Scientist: The target is a hemerythrin-like domain-containing protein from an Ignavibacteriales bacterium, possibly just one domain of it, and the binder is a nanobody.

Target: MTFIEITESEILNINTIDTQHIKIVELLNKLHDQLGAKFEEESKRLLIELKDTLREHFDTEEDLMKEHKYVNYFSHKLEHDRFFNKVKSYITEVDRGKIKLDLEFLKSAKRWFFNHFTLNDKKCAEFLLSKGVTH

Starting nanobody: QVQLQESGGGLVQPGGSLRLSCIASGRTSSIFSMGWFRQVPGKERTFVSGIKWEDGKTYYVNSVKGRFTISRDRAKNTVYLQMNSLKPEDTAVYYCAAKLRGSRATYWGQGTQVTVSS

This is the structural model for those sequences.
Amino acid sequence: MTFIEITESEILNINTIDTQHIKIVELLNKLHDQLGAKFEEESKRLLIELKDTLREHFDTEEDLMKEHKYVNYFSHKLEHDRFFNKVKSYITEVDRGKIKLDLEFLKSAKRWFFNHFTLNDKKCAEFLLSKGVTH
Amino acid sequence: QVQLQESGGGLVQPGGSLRLSCIASGRTSSIFSMGWFRQVPGKERTFVSGIKWEDGKTYYVNSVKGRFTISRDRAKNTVYLQMNSLKPEDTAVYYCAAKLRGSRATYWGQGTQVTVSS
Repeated sequence: MTFIEITESEILNINTIDTQHIKIVELLNKLHDQLGAKFEEESKRLLIELKDTLREHFDTEEDLMKEHKYVNYFSHKLEHDRFFNKVKSYITEVDRGKIKLDLEFLKSAKRWFFNHFTLNDKKCAEFLLSKGVTH
Repeated sequence: QVQLQESGGGLVQPGGSLRLSCIASGRTSSIFSMGWFRQVPGKERTFVSGIKWEDGKTYYVNSVKGRFTISRDRAKNTVYLQMNSLKPEDTAVYYCAAKLRGSRATYWGQGTQVTVSS
């Protein structure tokens, strides 16, 4: 069973953003399966790749929002910053051995992803499409 | 500690099948989980499939679901990977991996080459 499935309702029709969303979901799915099989040490590299992919993705959206003067830029960026800092802190604590890389983090990331998509990304994408942004 | 020996790799055409085997020896009574990873030159090893030793629960990366089947024979301390509908992107060195109770270390075999090419 796939941990996260992207359907038509999660496609925003902005090519770069959709590609980045798909990659984030793929990394979460790989982490979920590998952690289920108990290969936790081998999963730390995937967690770093997830962090780097999130940074790239958030930067892409934020740059587009700034370029086109999106009115909700600040609140949207604040959601990105809060989650990204959570991911960074989690990686630091896992690297220090203070906490274990576990499935609860992945469930939290999944919830954040869909909530952020529904509440923020859809509106942002509608705005960007109205400005002719499709890439 | 355990020693892992893979076998069953080879050259096949797209759409073909291979069956990998991995025999564990040494402190096998402590085996908690076993699995398969694969590595393309210049890239890190990546998870393919795993199986929990006691209850037999299985895990697969999405790209192989429906095509690959992991199984184990506890009496022979052996894990298998049946690989069907092989694609060129499945070409890699396949490594057997084991996790033992009470150890953070992962034990690895020496690898077996799988090449899918016309």

Where do they meet?

Colleague: Mainly along target Asp33 to Glu42, where a loop containing Lys38 and Phe39 connects helical stretches. Numbering is sequential along each chain, without an antibody scheme. All structures are models, and the binding effects estimated from them have not been tested experimentally.

Scientist: What happens in the first round, with M34E in CDR1 and R104N in CDR3?

Colleague: Binder Met34 grazes target Phe39, while binder Arg104 forms a salt bridge with target Glu41 but sits near target Lys44. Predicted binding is improved, making this the current lead. The new residues only graze target Phe39 and Glu41, and binder Lys52 now meets target Lys38. Relieving repulsion between positive charges may outweigh the lost bridge.

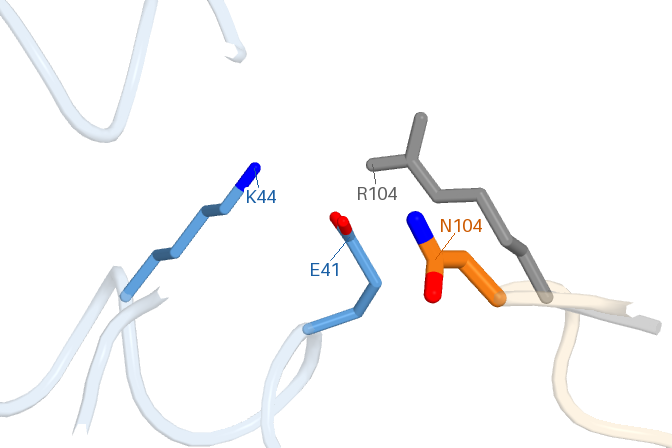
R104N beside target Glu41 and Lys44, with the old side chain gray, the new one orange and target residues blue. Only one of the repeated predictions is pictured each time, with dashes for its possible hydrogen bonds; only those that persist from model to model count as bonds in the text.

Scientist: What about S33Y in CDR1 with A97P in CDR3?

Colleague: Binder Ser33 hydrogen-bonds to the backbone of target Ala37, and binder Ala97 rests against target Phe39. The pair is predicted to be very damaging and is dropped. No reliable bound arrangement emerges; tyrosine may crowd the site, or proline may distort the binder's backbone.

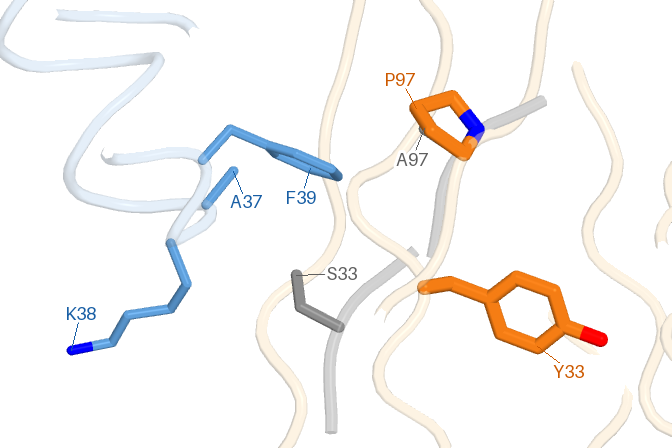
S33Y and A97P overlaid on the earlier pose, with target Ala37, Lys38 and Phe39.

Scientist: And K52R in CDR2 with T106A in CDR3?

Colleague: Binder Lys52 contacts target Lys38; binder Thr106 touches target Phe39 and hydrogen-bonds to target Glu42. These substitutions are predicted to stabilize the complex, and both stay. Binder Arg52 skims target Gly36, and binder Ala106 keeps only the Phe39 contact. Elsewhere, binder Lys99 gains a salt bridge to target Glu40, and binder Asn62 a backbone hydrogen bond to target Asp33, perhaps offsetting the contacts lost.

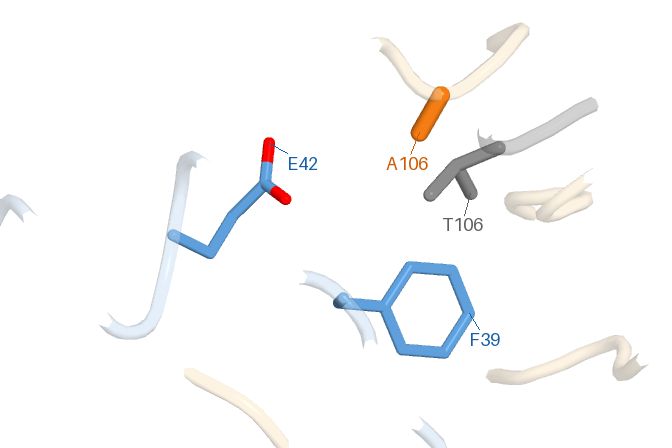
T106A beside target Phe39 and Glu42.

Scientist: Suppose those positions take R52G and A106V?

Colleague: From that light contact with target Gly36 and packing against target Phe39, predicted binding is sharply reduced, so the current lead stands. The binder cannot be placed with confidence. Glycine might loosen CDR2, or valine might fit poorly.

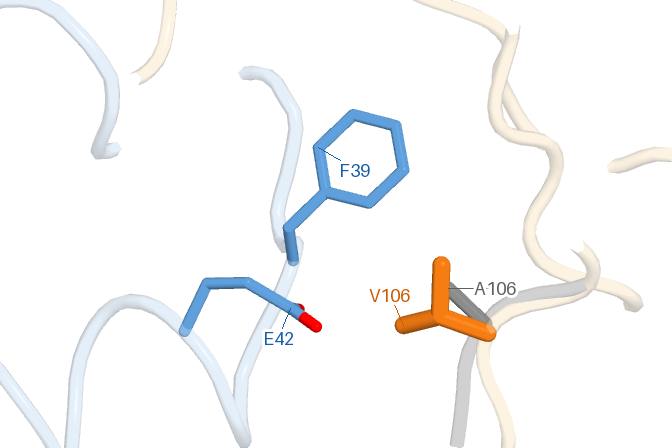
A106V overlaid on the earlier pose, with target Phe39 and Glu42.

Scientist: How does G35L in CDR1 fare with N104L?

Colleague: Binder Gly35 brushes target Phe39, and binder Asn104 brushes target Glu40, Glu41 and Lys100. The combination is predicted to weaken binding greatly and is discarded. Its contacts are uncertain, but leucine may lack room at 35 or suit the charged surroundings of 104 poorly.

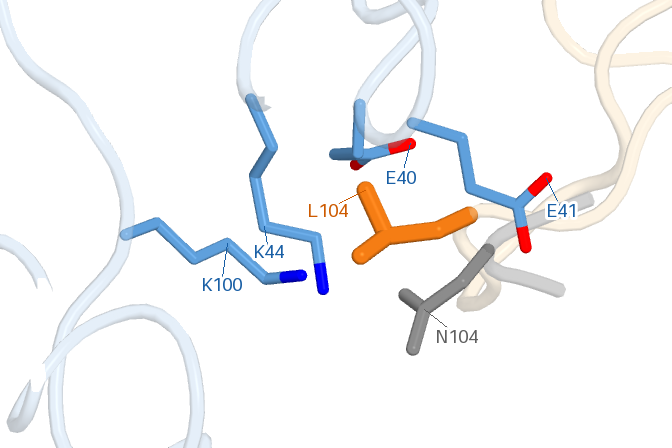
N104L overlaid on the earlier pose, with target Glu40, Glu41, Lys44 and Lys100.

Scientist: What of F32E in CDR1 and A105K in CDR3?

Colleague: Binder Phe32 lies against target Lys38, and binder Ala105 just reaches target Glu41. This round is predicted to be advantageous and supplies the current lead. Each new residue keeps the same neighbor, now opposite in charge, so attraction may contribute even without a salt bridge. Target Phe39 also gains contact with binder Ser33 while losing binder Phe47.

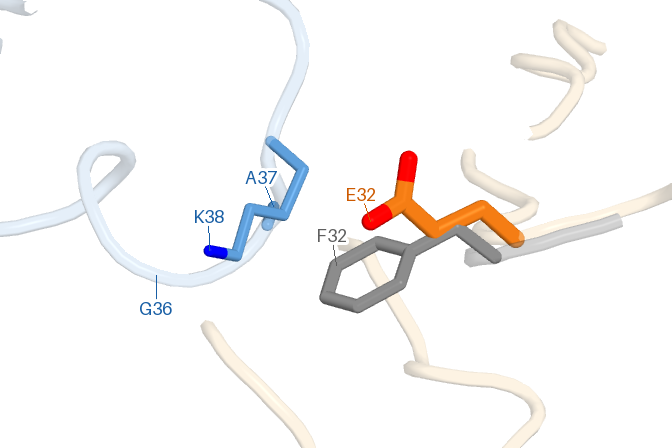
F32E beside target Gly36, Ala37 and Lys38.

Scientist: And G50Y in CDR2 with K105H?

Colleague: Binder Gly50 and Lys105 lightly touch target Ala37 and Glu41, respectively. The pair is predicted to destabilize the complex severely, and neither is kept. With no dependable structure, crowding by tyrosine and loss of positive charge are only possibilities.

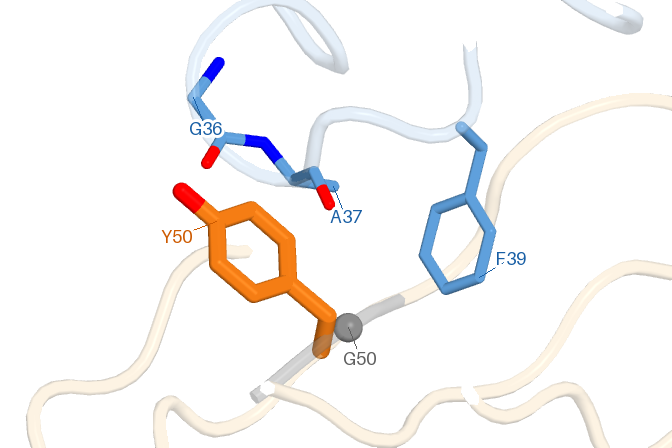
G50Y beside target Gly36, Ala37 and Phe39.

Scientist: E34M and A106T restore two starting residues. What follows?

Colleague: Binder Glu34 grazes target Phe39, and binder Ala106 sits against it. The reversions are predicted to strengthen binding, and both enter the current lead. Binder Met34 still makes little contact, but binder Thr106 hydrogen-bonds to target Glu42 and makes a backbone hydrogen bond with target Glu41. Binder Asn104 also pairs backbone to backbone with that Glu41, and binder Phe47 returns to target Phe39. These gains may outweigh a lost salt bridge between binder Lys65 and target Asp33, though methionine could also help the fold.

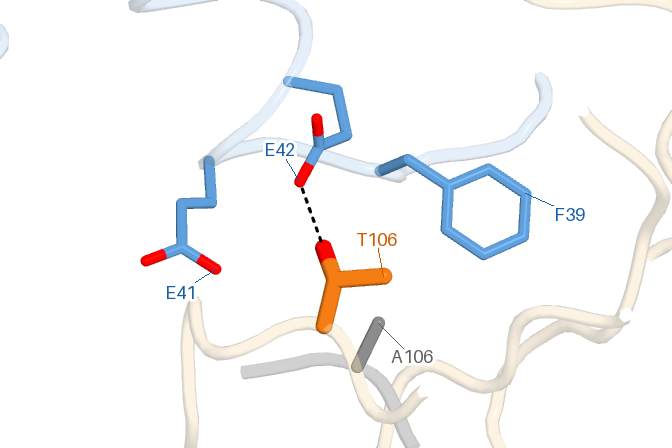
A106T beside target Phe39, Glu41 and Glu42.

Scientist: What do Y59F in CDR2 and A98G in CDR3 do?

Colleague: Binder Tyr59 covers target Gly36 and Ala37, while binder Ala98 skims target Phe39. The substitutions are predicted to be harmless but offer no gain, so neither is adopted. The same contacts persist, suggesting that the tyrosine hydroxyl is dispensable here.

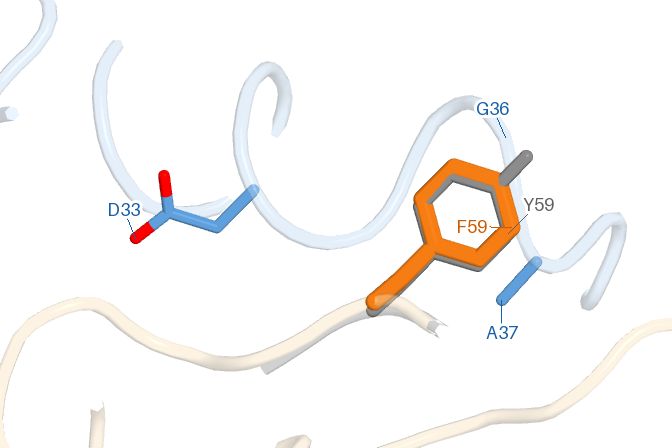
Y59F beside target Asp33, Gly36 and Ala37.

Scientist: How about R52Y with T106L?

Colleague: Binder Arg52 now hydrogen-bonds to the backbone of target Gly36, close to the like charge of target Lys38; binder Thr106 bonds to target Glu41 and Glu42. Predicted binding is greatly reduced, and the current lead remains. No trustworthy pose results; added bulk or lost hydrogen bonds could be responsible.

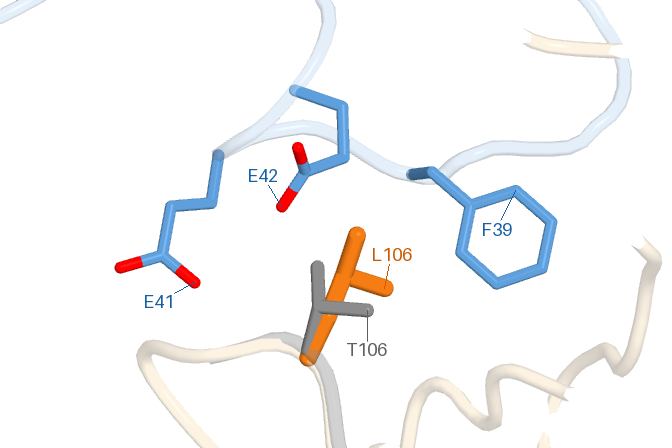
T106L overlaid on the earlier pose, with target Phe39, Glu41 and Glu42.

Scientist: And two arginines, K105R and T106R?

Colleague: Binder Lys105 grazes target Glu41, while binder Thr106 engages target Phe39, Glu41 and Glu42. The pair is predicted to be very harmful and is rejected. Binder Arg105 has no stable partner, and binder Arg106 forms salt bridges with target Glu40 and Glu42. However, binder Lys99 loses target Phe39 and Glu40, so the new bridges may come at the cost of better interactions.

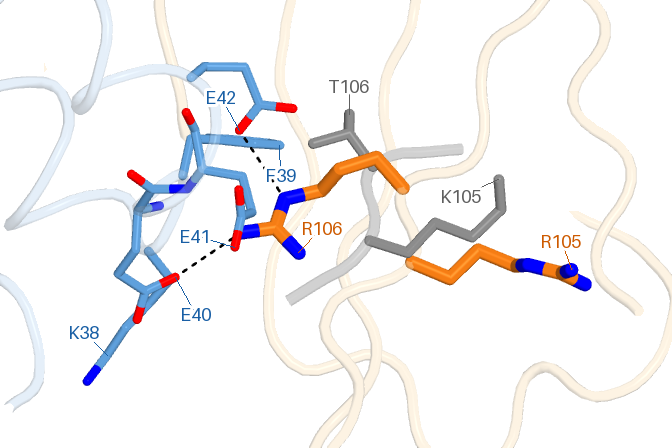
T106R and K105R beside target Lys38 through Glu42, with the old binder overlaid on the new pose.

Scientist: What comes of S33L with N104D?

Colleague: Binder Ser33 and Asn104 hydrogen-bond to the backbones of target Ala37 and Glu41, respectively. This round is predicted to weaken binding markedly and is set aside. Binder Leu33 touches target Ala37 and Phe39 without the hydrogen bond. Binder Asp104 gains a salt bridge to target Lys44 but lies near negative target Glu40, and binder Thr106 loses its bond to target Glu42. Repulsion and lost bonds probably dominate.

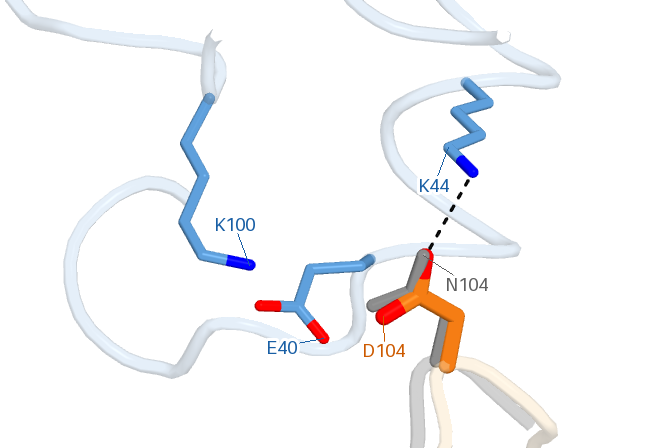
N104D beside target Glu40, Lys44 and Lys100.

Scientist: And G35R with K99Q in CDR3?

Colleague: Binder Gly35 grazes target Phe39; binder Lys99 lies against that residue and pairs with target Glu40. The substitutions are predicted to be highly damaging, so neither stays. The pose is unresolved, but arginine may be too large, and glutamine cannot supply a salt bridge.

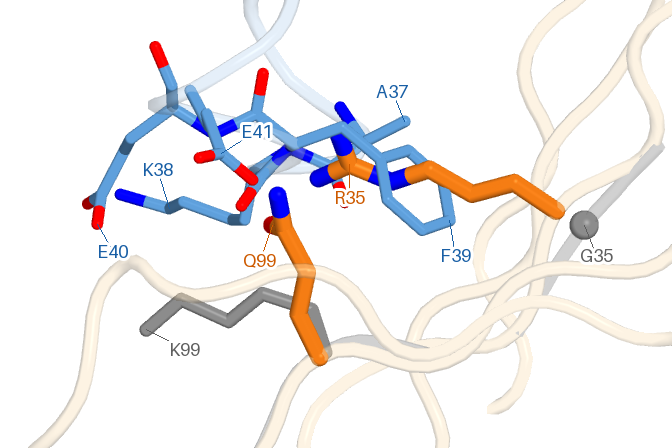
K99Q and G35R overlaid on the earlier pose, with target Ala37 through Glu41.

Scientist: What about G35S with Y59N?

Colleague: Binder Gly35 sits by target Phe39, and binder Tyr59 over target Gly36 and Ala37. Predicted binding is drastically reduced, leaving the current lead in place. No credible placement emerges. Even serine may crowd position 35, or position 59 may need its ring.

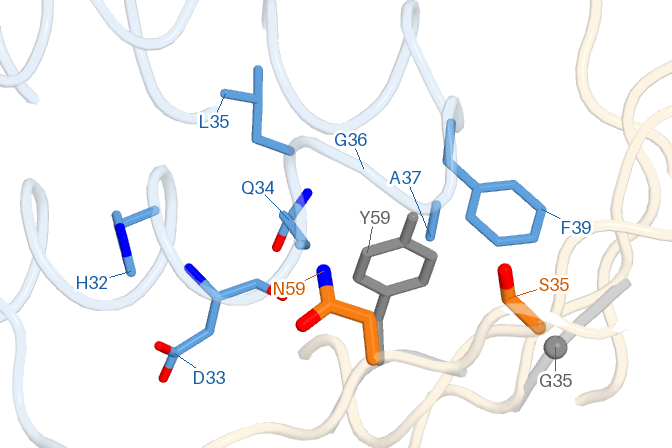
Y59N and G35S overlaid on the earlier pose, with target His32 through Ala37 and Phe39.

Scientist: How do K99V and T106N compare?

Colleague: Binder Lys99 and Thr106 both contact target Phe39 and bond to the neighboring glutamates. Replacing them is predicted to destabilize the complex, so they are retained. Binder Val99 touches target Lys38 and Phe39 without a salt bridge, binder Asn106 makes only glancing contacts, and binder Asn104 loses its backbone pairing. The thinner polar network is a likely cause.

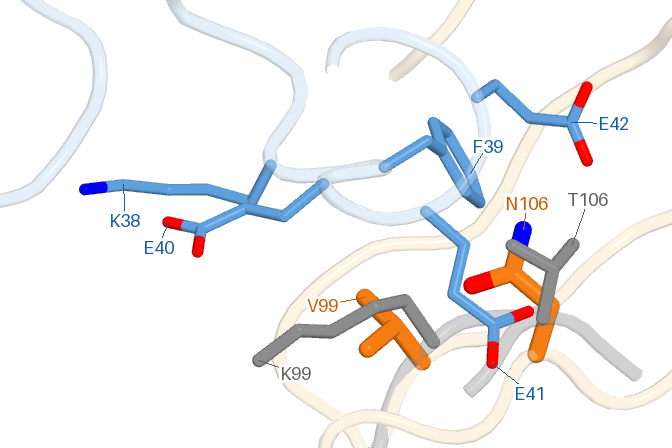
T106N and K99V beside target Lys38 through Glu42.

Scientist: And K99W with T106S?

Colleague: The same contacts with target Phe39 through Glu42 are involved. This pair is predicted to be severely harmful and is dropped. The new geometry is uncertain; tryptophan's bulk and lack of charge, or serine's missing methyl group, might be responsible.

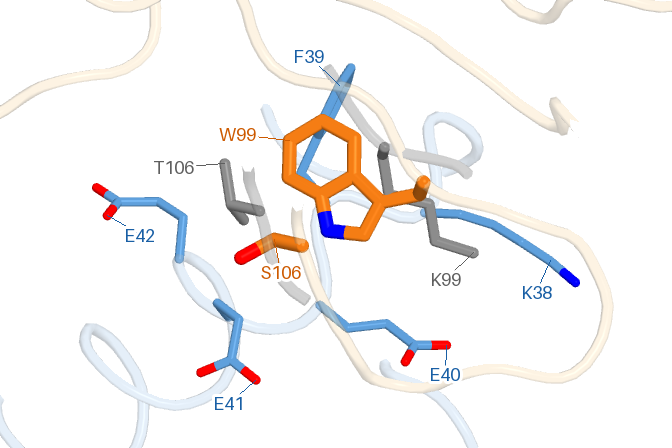
K99W and T106S beside target Lys38 through Glu42.

Scientist: What happens with S33T and N104T?

Colleague: Binder Ser33 bonds to target Ala37 and touches target Phe39; binder Asn104 bonds to target Glu41 and touches target Glu40. Predicted binding is essentially unchanged, and the current lead stays. Both threonines preserve the hydrogen bonds, which may explain the tolerance. A new salt bridge from binder Glu32 to target Lys38 brings no evident net gain.

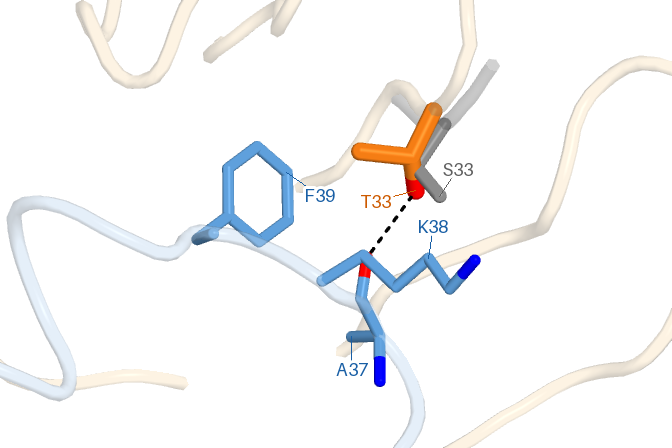
S33T beside target Ala37, Lys38 and Phe39.

Scientist: Which design is best overall?

Colleague: The one from round eight, carrying F32E, K52R, R104N and A105K. Its predicted binding is greatly improved over the start, and its interface is modeled with confidence.

Final nanobody: QVQLQESGGGLVQPGGSLRLSCIASGRTSSIESMGWFRQVPGKERTFVSGIRWEDGKTYYVNSVKGRFTISRDRAKNTVYLQMNSLKPEDTAVYYCAAKLRGSNKTYWGQGTQVTVSS

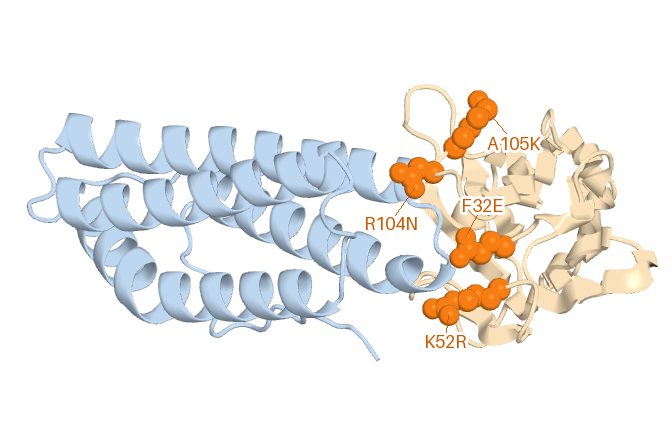
The final complex, with the target pale blue, the binder pale orange and side chains differing from the start as orange spheres.

Scientist: So what does this target want from a binder?

Colleague: The predictions favor surrounding target Phe39 with binder Ser33, Ala97, Lys99, Thr106 and framework Phe37 and Phe47. Binder Trp108 adds packing against target Glu42, while binder Arg52 and Asn62 add hydrogen bonds.

On the binder, they favor serine or threonine at 33 to reach the target backbone, an aromatic ring at 59, and lysine at 99 to pair with target Glu40. Position 104 appears to suit neutral, polar asparagine or threonine. Threonine at 106 combines packing with hydrogen bonding, although alanine is also accommodated. Glutamate at 32 and lysine at 105 complement nearby target charges.

The predictions argue against replacing binder Gly35, Gly50 or Lys99, placing proline at 97, or adding bulk at 33 or 106, even for extra salt bridges. Because the substitutions all come in pairs, each single-position preference remains an inference.